# A minibinder against transcription elongation factor GreAB

The target is the transcription elongation factor GreAB of Roseibacillus, or possibly one domain of it. The site is a patch of strands and loops where several glutamates lie among a valine, a methionine and a tryptophan.

Target sequence: MANLKEQLLGAVQAKLGEELSALERALADSSAAATDPDSKAESKYDTRSLEMSYLASGQARQAESLREALRELENFALRDFAVTERVEVGALVELEQEGEWRSYLLLPVGGGLEVTCGEQQVTTLSPESPLFALLEGRRMGEPLPNGASVSELG

Starting binder, a helical design of 72 residues: NLPDLSDEELFYRFANYIDQAARFAESGKEGALERFFRRPKTIMVLRRARAREPEMRERFGDDFDAFMRELQ

Here is the predicted structure of the unmutated complex.
């Protein structure tokens, strides 16, 4: 049976996989439009085929980025953190601010997602996030410059 | 439930909870202390601390008793 962090990572992968599937369908549509004989045959100065080719190229780059992110997450080794450790990538962190608690899962990629396991709602963070940078190296109980503090680590 | 805790992890977590509760009691927002003690994680740590009372009293002294009264 998968533990909490494994279930959360699985939810992240599912969300990215859904986004990739949608993008692949859009790419198939734009690619077909870019090579449509009706588009090519109407006029030698008609830019519709070229515009669809540019769209398809952008979608292909986005799809490749998502595939790479999914491969990286598949290869990422989750582990449990002792409460005495410092925050680093892979940690599940709870922050307290103003008497409210929020949970974050630090990942190498796939930040900015909201995922849920049971009643546990978690936001993912990746290194480009300012909050990730603020958290890295912190210990449980340590106050942060933004007024929050690390209330749990796992 | 929380994962199993070693004695070191229990002591470390409990010390941090004492500090958090003190902050809420002294300068926190209205209701923050009550919300803190209602957290399932807080309740579980306190229950495990109660099961280890002799060790907790040795380590934390009167702070242990003061903090545990919040469970009443």

All structures and binding outcomes described here come from prediction, and none has been measured. Each mutant is made from the working design, meaning the best so far, and is compared with it. Replaced residues always belong to the binder.

## Aromatic contacts along the helices

The first mutant changes Tyr17 to Val. On helix 1, the tyrosine rests against target Met140 and Glu152 and hydrogen-bonds to the latter. The replacement is predicted to be tolerated, with about the same result, and is not kept. Valine makes no lasting contact, and binder Arg13 loses some packing, so the tyrosine's contacts appear dispensable.

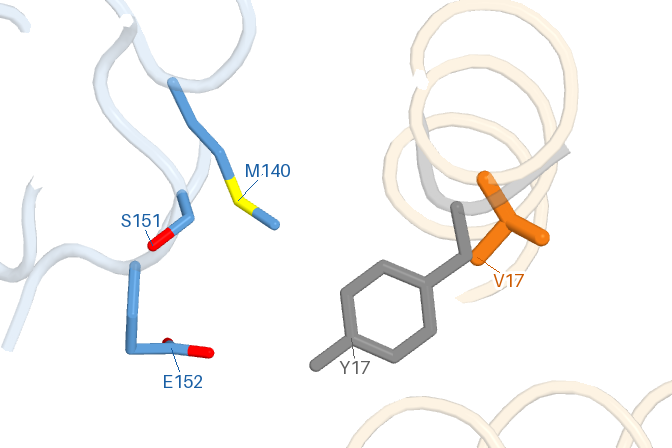
Tyr17 to Val, with the old side chain gray, the new one orange, and target Met140, Ser151 and Glu152 blue. Dashes in these pictures mark polar contacts in a single prediction; the text counts only contacts that most of the models share.

Tyr12 to Met comes with Ala32 to Lys. The helix 1 tyrosine covers target Val83, Thr84 and Met140, while the helix 2 alanine grazes target Gly99 and Trp101. The modelled interface deteriorates. Met12 no longer reaches Met140, and Lys32 meets target Glu98 and Gly99 as binder Lys29 leaves Glu98. Either change could be responsible.

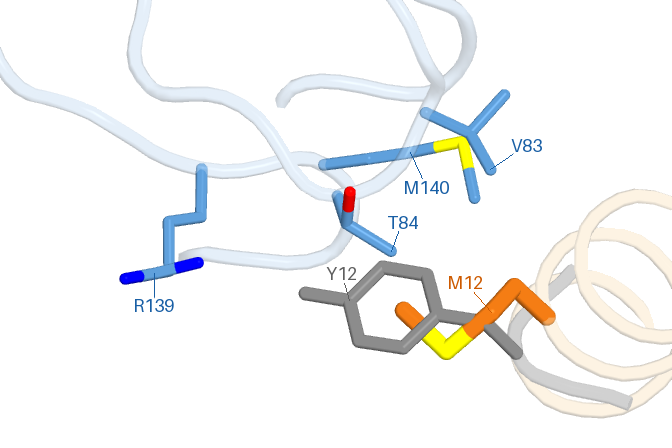
Tyr12 to Met, beside target Val83, Thr84 and Met140.

## Around the target's tryptophan and methionine

Phe36 to Arg and Arg39 to Ile alter helix 2 and the following loop. Both original residues lean on target Trp101, and Arg39 forms a salt bridge with target Glu94. By the model, this mutant is less likely to bind. It has no reliable placement, so losing the bridge and putting a charge at a nonpolar contact are only candidate causes.

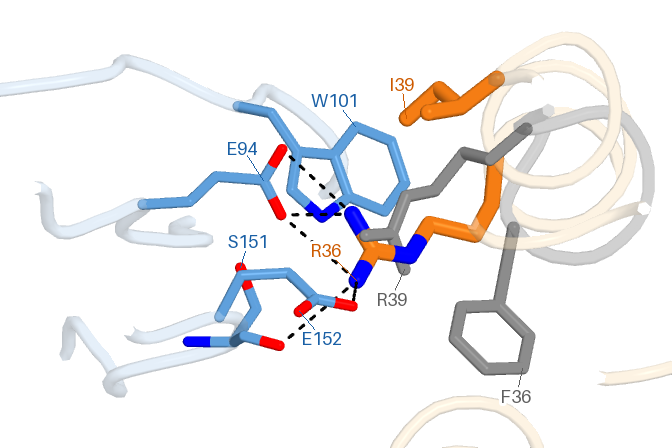
Phe36 to Arg and Arg39 to Ile, near target Glu94 and Trp101.

Another mutant combines Tyr12 to Phe, Arg13 to Trp, Asn16 to Val and Arg48 to Gln. The first three residues, on helix 1, all touch target Met140, and Arg13 also pairs with target Glu152. Arg48, on helix 3, has no regular partner on the target. The predicted effect is strongly negative. The binder's position is uncertain, and this mutant alone cannot separate the four replacements.

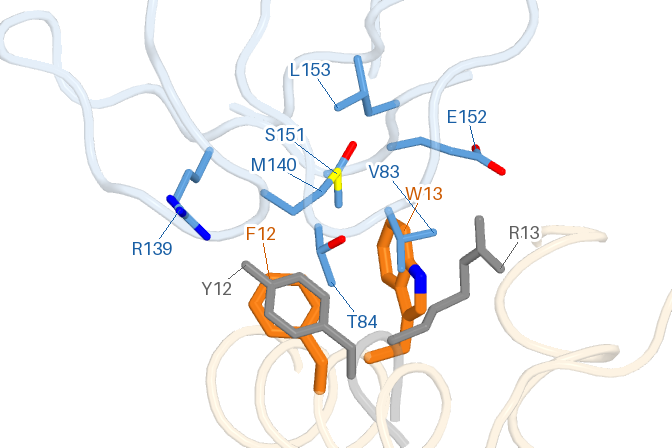
Arg13 to Trp and Tyr12 to Phe, with target Val83, Met140 and Glu152.

Phe36 to Leu, made alone, exchanges the ring lying against target Trp101 for a smaller, branched side chain. The modelled interface improves, and this becomes the working design. Leucine keeps the tryptophan contact, while binder Glu8 reaches target Thr84 and binder Asn16 and Gln20 gain hydrogen bonds to target Ser151. Although some packing against target Met140 is lost, the smaller residue may let helix 1 settle more favorably.

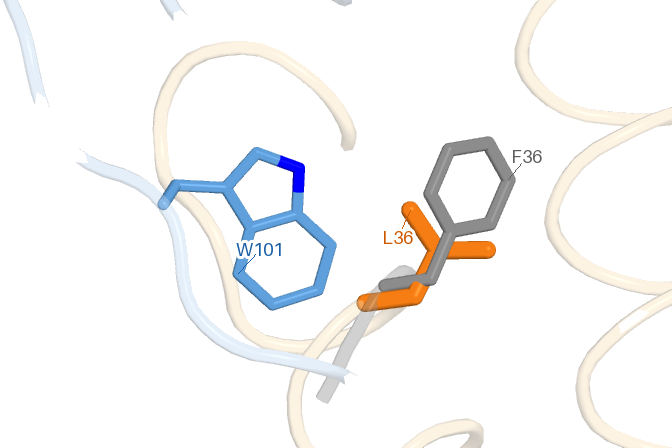
Phe36 to Leu, next to target Trp101.

## The polar side chains of helix 1

Asn16 to Ala shortens a residue that touches target Met140 and hydrogen-bonds to the backbone of target Ser151. The replacement is predicted to be damaging. Alanine only brushes the methionine, and binder Gln20 loses its own bond to Ser151. A methyl group is probably too small to fill this space.

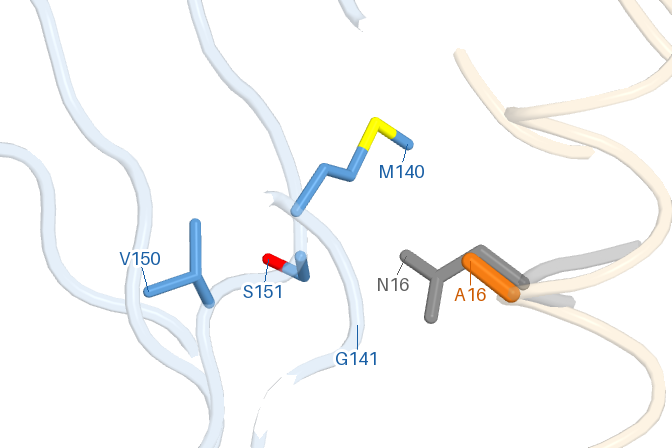
Asn16 to Ala, by target Met140 and Ser151.

Arg13, which lies against target Val83 and forms a salt bridge with target Glu152, is changed to Asn. Binding becomes less likely, by the model. Asparagine scarcely reaches the target, and binder Tyr17 loses its hydrogen bond to Glu152. Binder Lys41 now pairs with that glutamate, but apparently cannot make up for the lost reach.

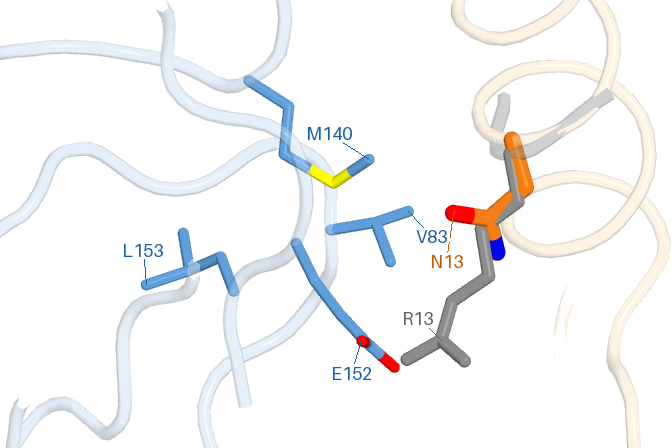
Arg13 to Asn, with target Val83, Met140 and Glu152.

Farther along the helix, Arg23 to Tyr replaces a residue that pairs with target Glu96 and hydrogen-bonds to target Ser149. The predicted effect is negative. Tyrosine finds no stable partner, and the bonds from binder Asn16 and Gln20 to target Ser151 disappear. A flexible, positive side chain seems better suited to this acidic spot.

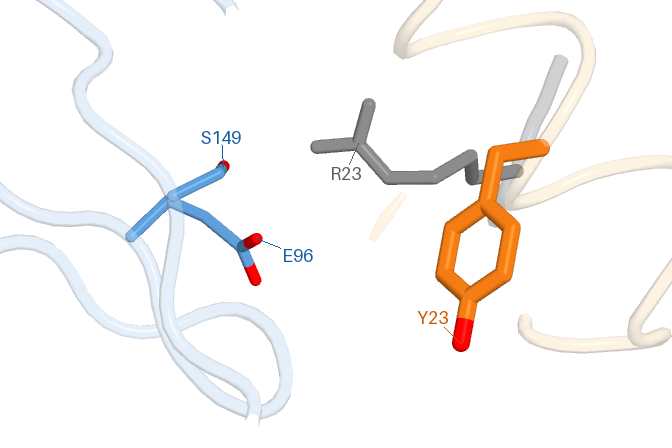
Arg23 to Tyr, near target Glu96 and Ser149.

## The arginines beside the target's tryptophan

On helix 2, Arg35 hydrogen-bonds to the backbone of target Gly99, pairs with target Glu100 and lies along target Trp101. Changing Arg35 to Tyr is predicted to be severely damaging. No dependable arrangement emerges, plausibly because a rigid, neutral ring cannot supply the arginine's combination of charge, hydrogen bonding and packing.

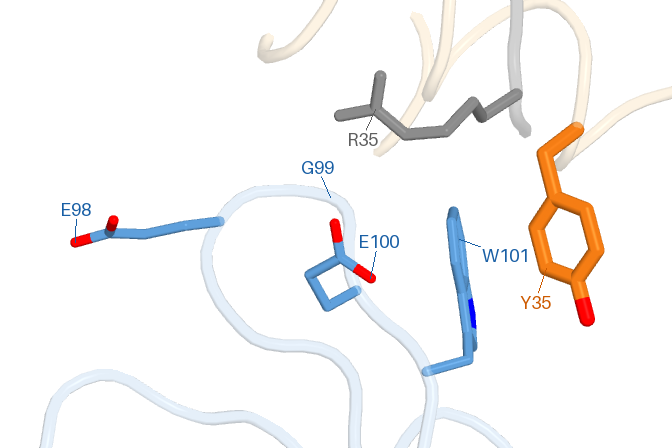
Arg35 to Tyr, beside target Gly99, Glu100 and Trp101.

Glu8 to His is paired with Arg39 to Lys. Glu8, on helix 1, touches target Thr84, and Arg39 engages target Glu94 and Trp101. The modelled interface deteriorates. Both new residues keep those contacts, so the local picture explains little. Elsewhere, binder Lys41 loses its bridge to Glu94 and binder Gln20 its bond to target Ser151, which may contribute.

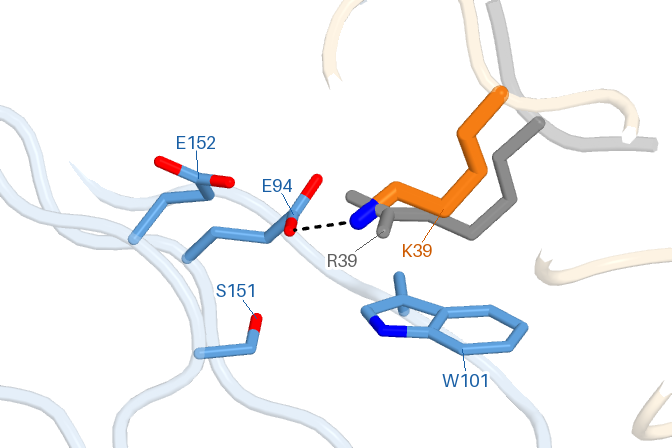
Arg39 to Lys, with target Glu94 and Trp101.

## Helix 1 opposite the target's methionine

Arg13 to Trp now appears alone, replacing the partner of target Val83 and Glu152. The model finds this mutant far less likely to bind and cannot place it with confidence. The double ring may be too bulky here, and it could account for the result of the earlier four-part mutant.

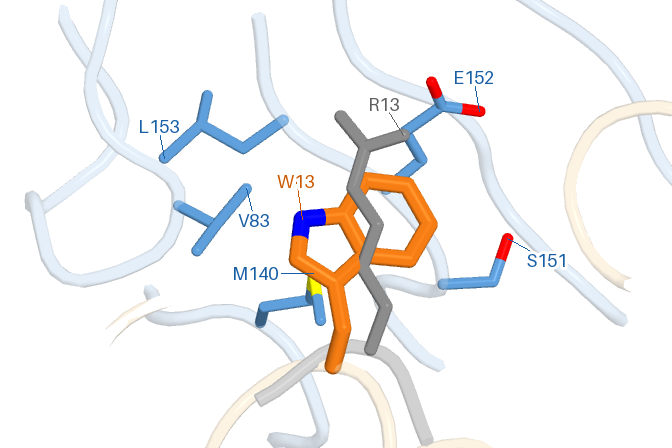
Arg13 to Trp, near target Val83, Met140 and Glu152.

Asn16 to Val and Arg48 to Gln come from that same mutant. Asn16 contacts target Met140 and the backbone of target Ser151, while Arg48 makes no persistent contact. The pair is predicted to be advantageous and joins Leu36 in the working design. Valine gives up the hydrogen bond but stays against the methionine, and Gln48 remains unengaged. A better nonpolar fit at position 16 is plausible, though neither replacement is tested alone.

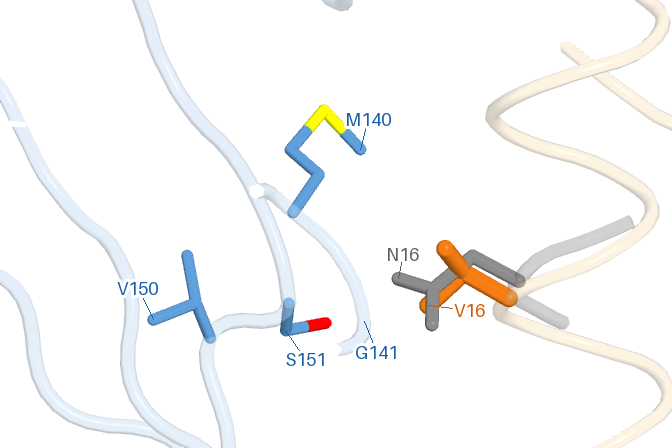
Asn16 to Val, beside target Met140, Gly141 and Ser151.

## Across the acidic strands

Tyr17 to His accompanies Arg35 to Leu. The tyrosine now only skims target Ser151 and Glu152, whereas the arginine holds target Gly99 and Glu100. The modelled interface deteriorates sharply. His17 makes no lasting contact, and Leu35 rests on target Trp101 without the arginine's polar links. Given the earlier single replacements at both positions, losing Arg35 is the likelier cause.

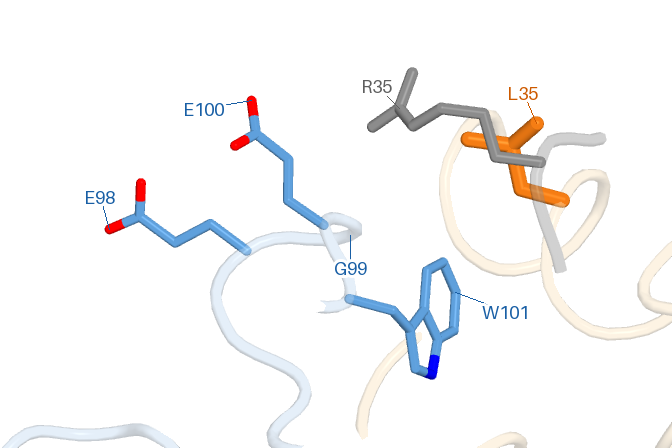
Arg35 to Leu, with target Gly99, Glu100 and Trp101.

The next mutant carries Gln20 to Arg, Ala32 to Ser, Leu36 to Met and Lys41 to Glu. Gln20 contacts target Glu96 and Ser151, Ala32 and Leu36 border target Trp101, and Lys41, on helix 3, pairs with target Glu94. The predicted effect is strongly negative, with no trustworthy binding geometry. Repulsion between the new Glu41 and the target's glutamates is one untested explanation.

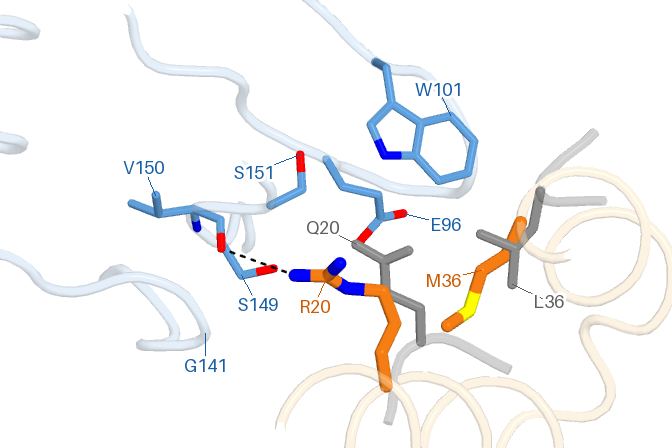
Gln20 to Arg and Leu36 to Met, near target Glu96, Trp101 and Ser151.

Tyr12 to His, Arg13 to Met, Ala32 to Ser and Arg39 to Glu are made together. Tyr12 covers target Val83, Thr84 and Met140, Ala32 grazes target Trp101, and the arginines bridge to target Glu152 and Glu94 respectively. By the model, binding is much less likely, and the placement is unreliable. Removing both bridges while adding an acid near Glu94 may be the cause.

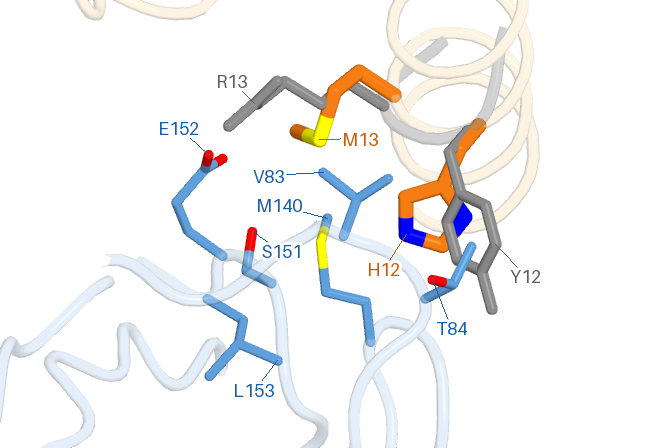
Tyr12 to His and Arg13 to Met, with the mutant laid onto the earlier design's pose beside target Val83, Met140 and Glu152.

Glu9 to Gln, Arg13 to Met, Tyr17 to Ala and Lys41 to Val form another set. Glu9, on helix 1, touches target Val83, Tyr17 lightly meets target Glu152, and Arg13 and Lys41 pair with target Glu152 and Glu94 respectively. The combination is predicted to be very damaging. No clear pose results, so the loss of two positive charges is a suspicion only.

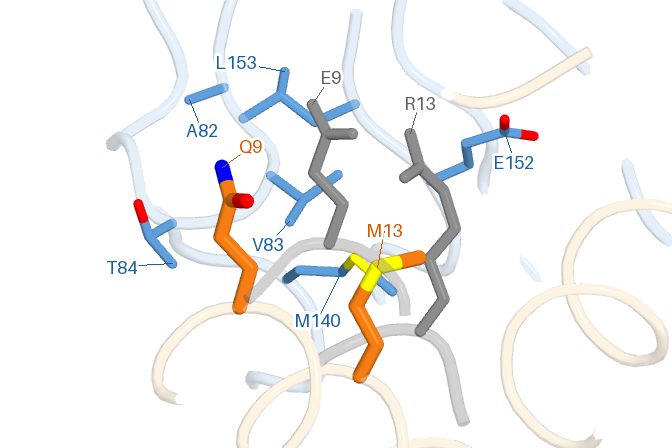
Arg13 to Met and Glu9 to Gln, by target Val83, Thr84 and Glu152.

## The contact face of helix 1

Arg13 to Val puts a short, branched residue in place of the partner of target Glu152. The modelled interface deteriorates. Valine meets target Val83 instead and the binder shifts, with its Tyr12 leaving Val83 for target Arg139 and the backbone of target Met140. Reaching Glu152 from position 13 may help hold the helix in register.

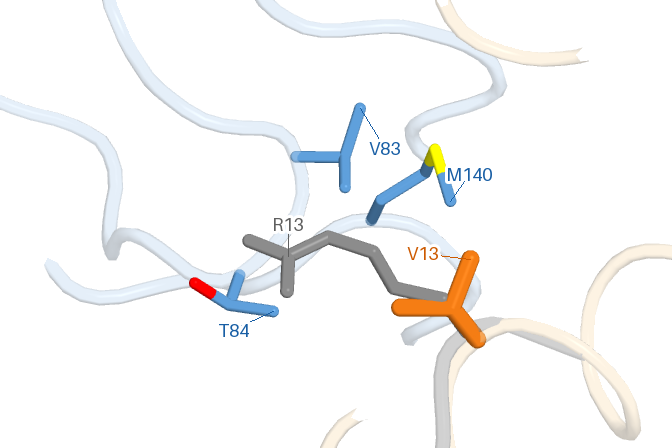
Arg13 to Val, with the old binder laid onto the new pose beside target Val83, Thr84 and Met140.

Val16 to Asn, Asp19 to Asn, Gln20 to Met and Phe24 to Gly all fall on helix 1. Val16 touches target Met140, Asp19 has no regular partner, Gln20 bonds to target Ser151, and Phe24 covers target Glu96, Gly99 and Trp101. The predicted effect is large and negative. Asn16 trades the methionine for a backbone bond to Ser151, Met20 packs without hydrogen bonding, and Gly24 loses the ring's contacts. Glycine may leave a gap and loosen the helix, but its share is not isolated.

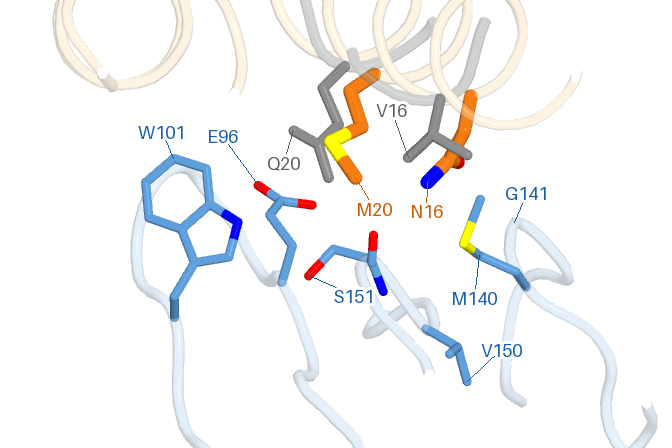
Val16 to Asn and Gln20 to Met, with target Glu96, Met140 and Ser151.

Asn1 to Ser, Arg13 to Tyr, Met44 to Ser and Ala51 to Glu are combined. Only Arg13 consistently contacts the target, at Glu152, while the others sit at the amino terminus and on helix 3. This mutant is more likely to bind, by the model, and all four replacements are kept. Tyr13 spans target Val83, Met140 and Glu152 and hydrogen-bonds to the glutamate, which also gains a salt bridge from binder Lys41. Tyrosine may offer the reach that asparagine and valine lack without tryptophan's bulk. The other three replacements make no steady contact but could contribute indirectly.

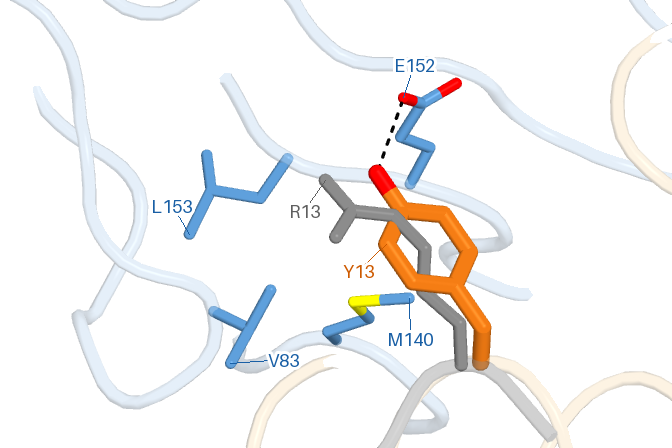
Arg13 to Tyr, beside target Val83, Met140 and Glu152.

## The interface as a whole

The best design carries Ser1, Tyr13, Val16, Leu36, Ser44, Gln48 and Glu51, and by the model it is far more likely to bind than the starting design.

Final sequence: SLPDLSDEELFYYFAVYIDQAARFAESGKEGALERLFRRPKTISVLRQAREREPEMRERFGDDFDAFMRELQ

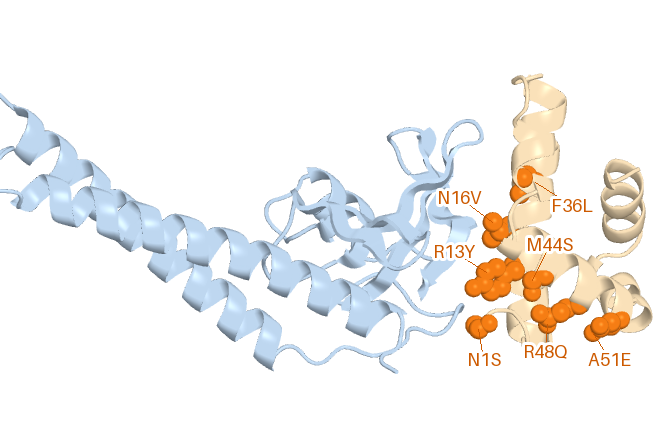
The final complex, with the target pale blue, the binder pale orange and side chains that differ from the start as orange spheres.

The predictions favor a binder that covers two nonpolar patches. Around target Val83 and Met140, they favor tyrosines at binder positions 12 and 13 and a compact valine at 16, although Tyr13 and Val16 each arrive with other replacements. At target Trp101, they favor leucine over phenylalanine at binder position 36, with Phe24 and the hydrogen-bonding Gln20 retained nearby.

Around these patches, the predictions favor positive side chains facing the target's acids: binder Arg23 at Glu96, Arg35 at Glu100, and Arg39 and Lys41 at Glu94. Single replacements support Arg23 and Arg35, while the evidence for the other two comes from combinations. Binder position 13 can do without a charge, apparently when its side chain still reaches and bonds to target Glu152.

In the binder, the predictions disfavor tryptophan or short side chains at 13, alanine at 16, and the neutral replacements tried at 23 and 35. With less certainty about the cause, they also disfavor glycine at 24 and acidic residues at 39 or 41.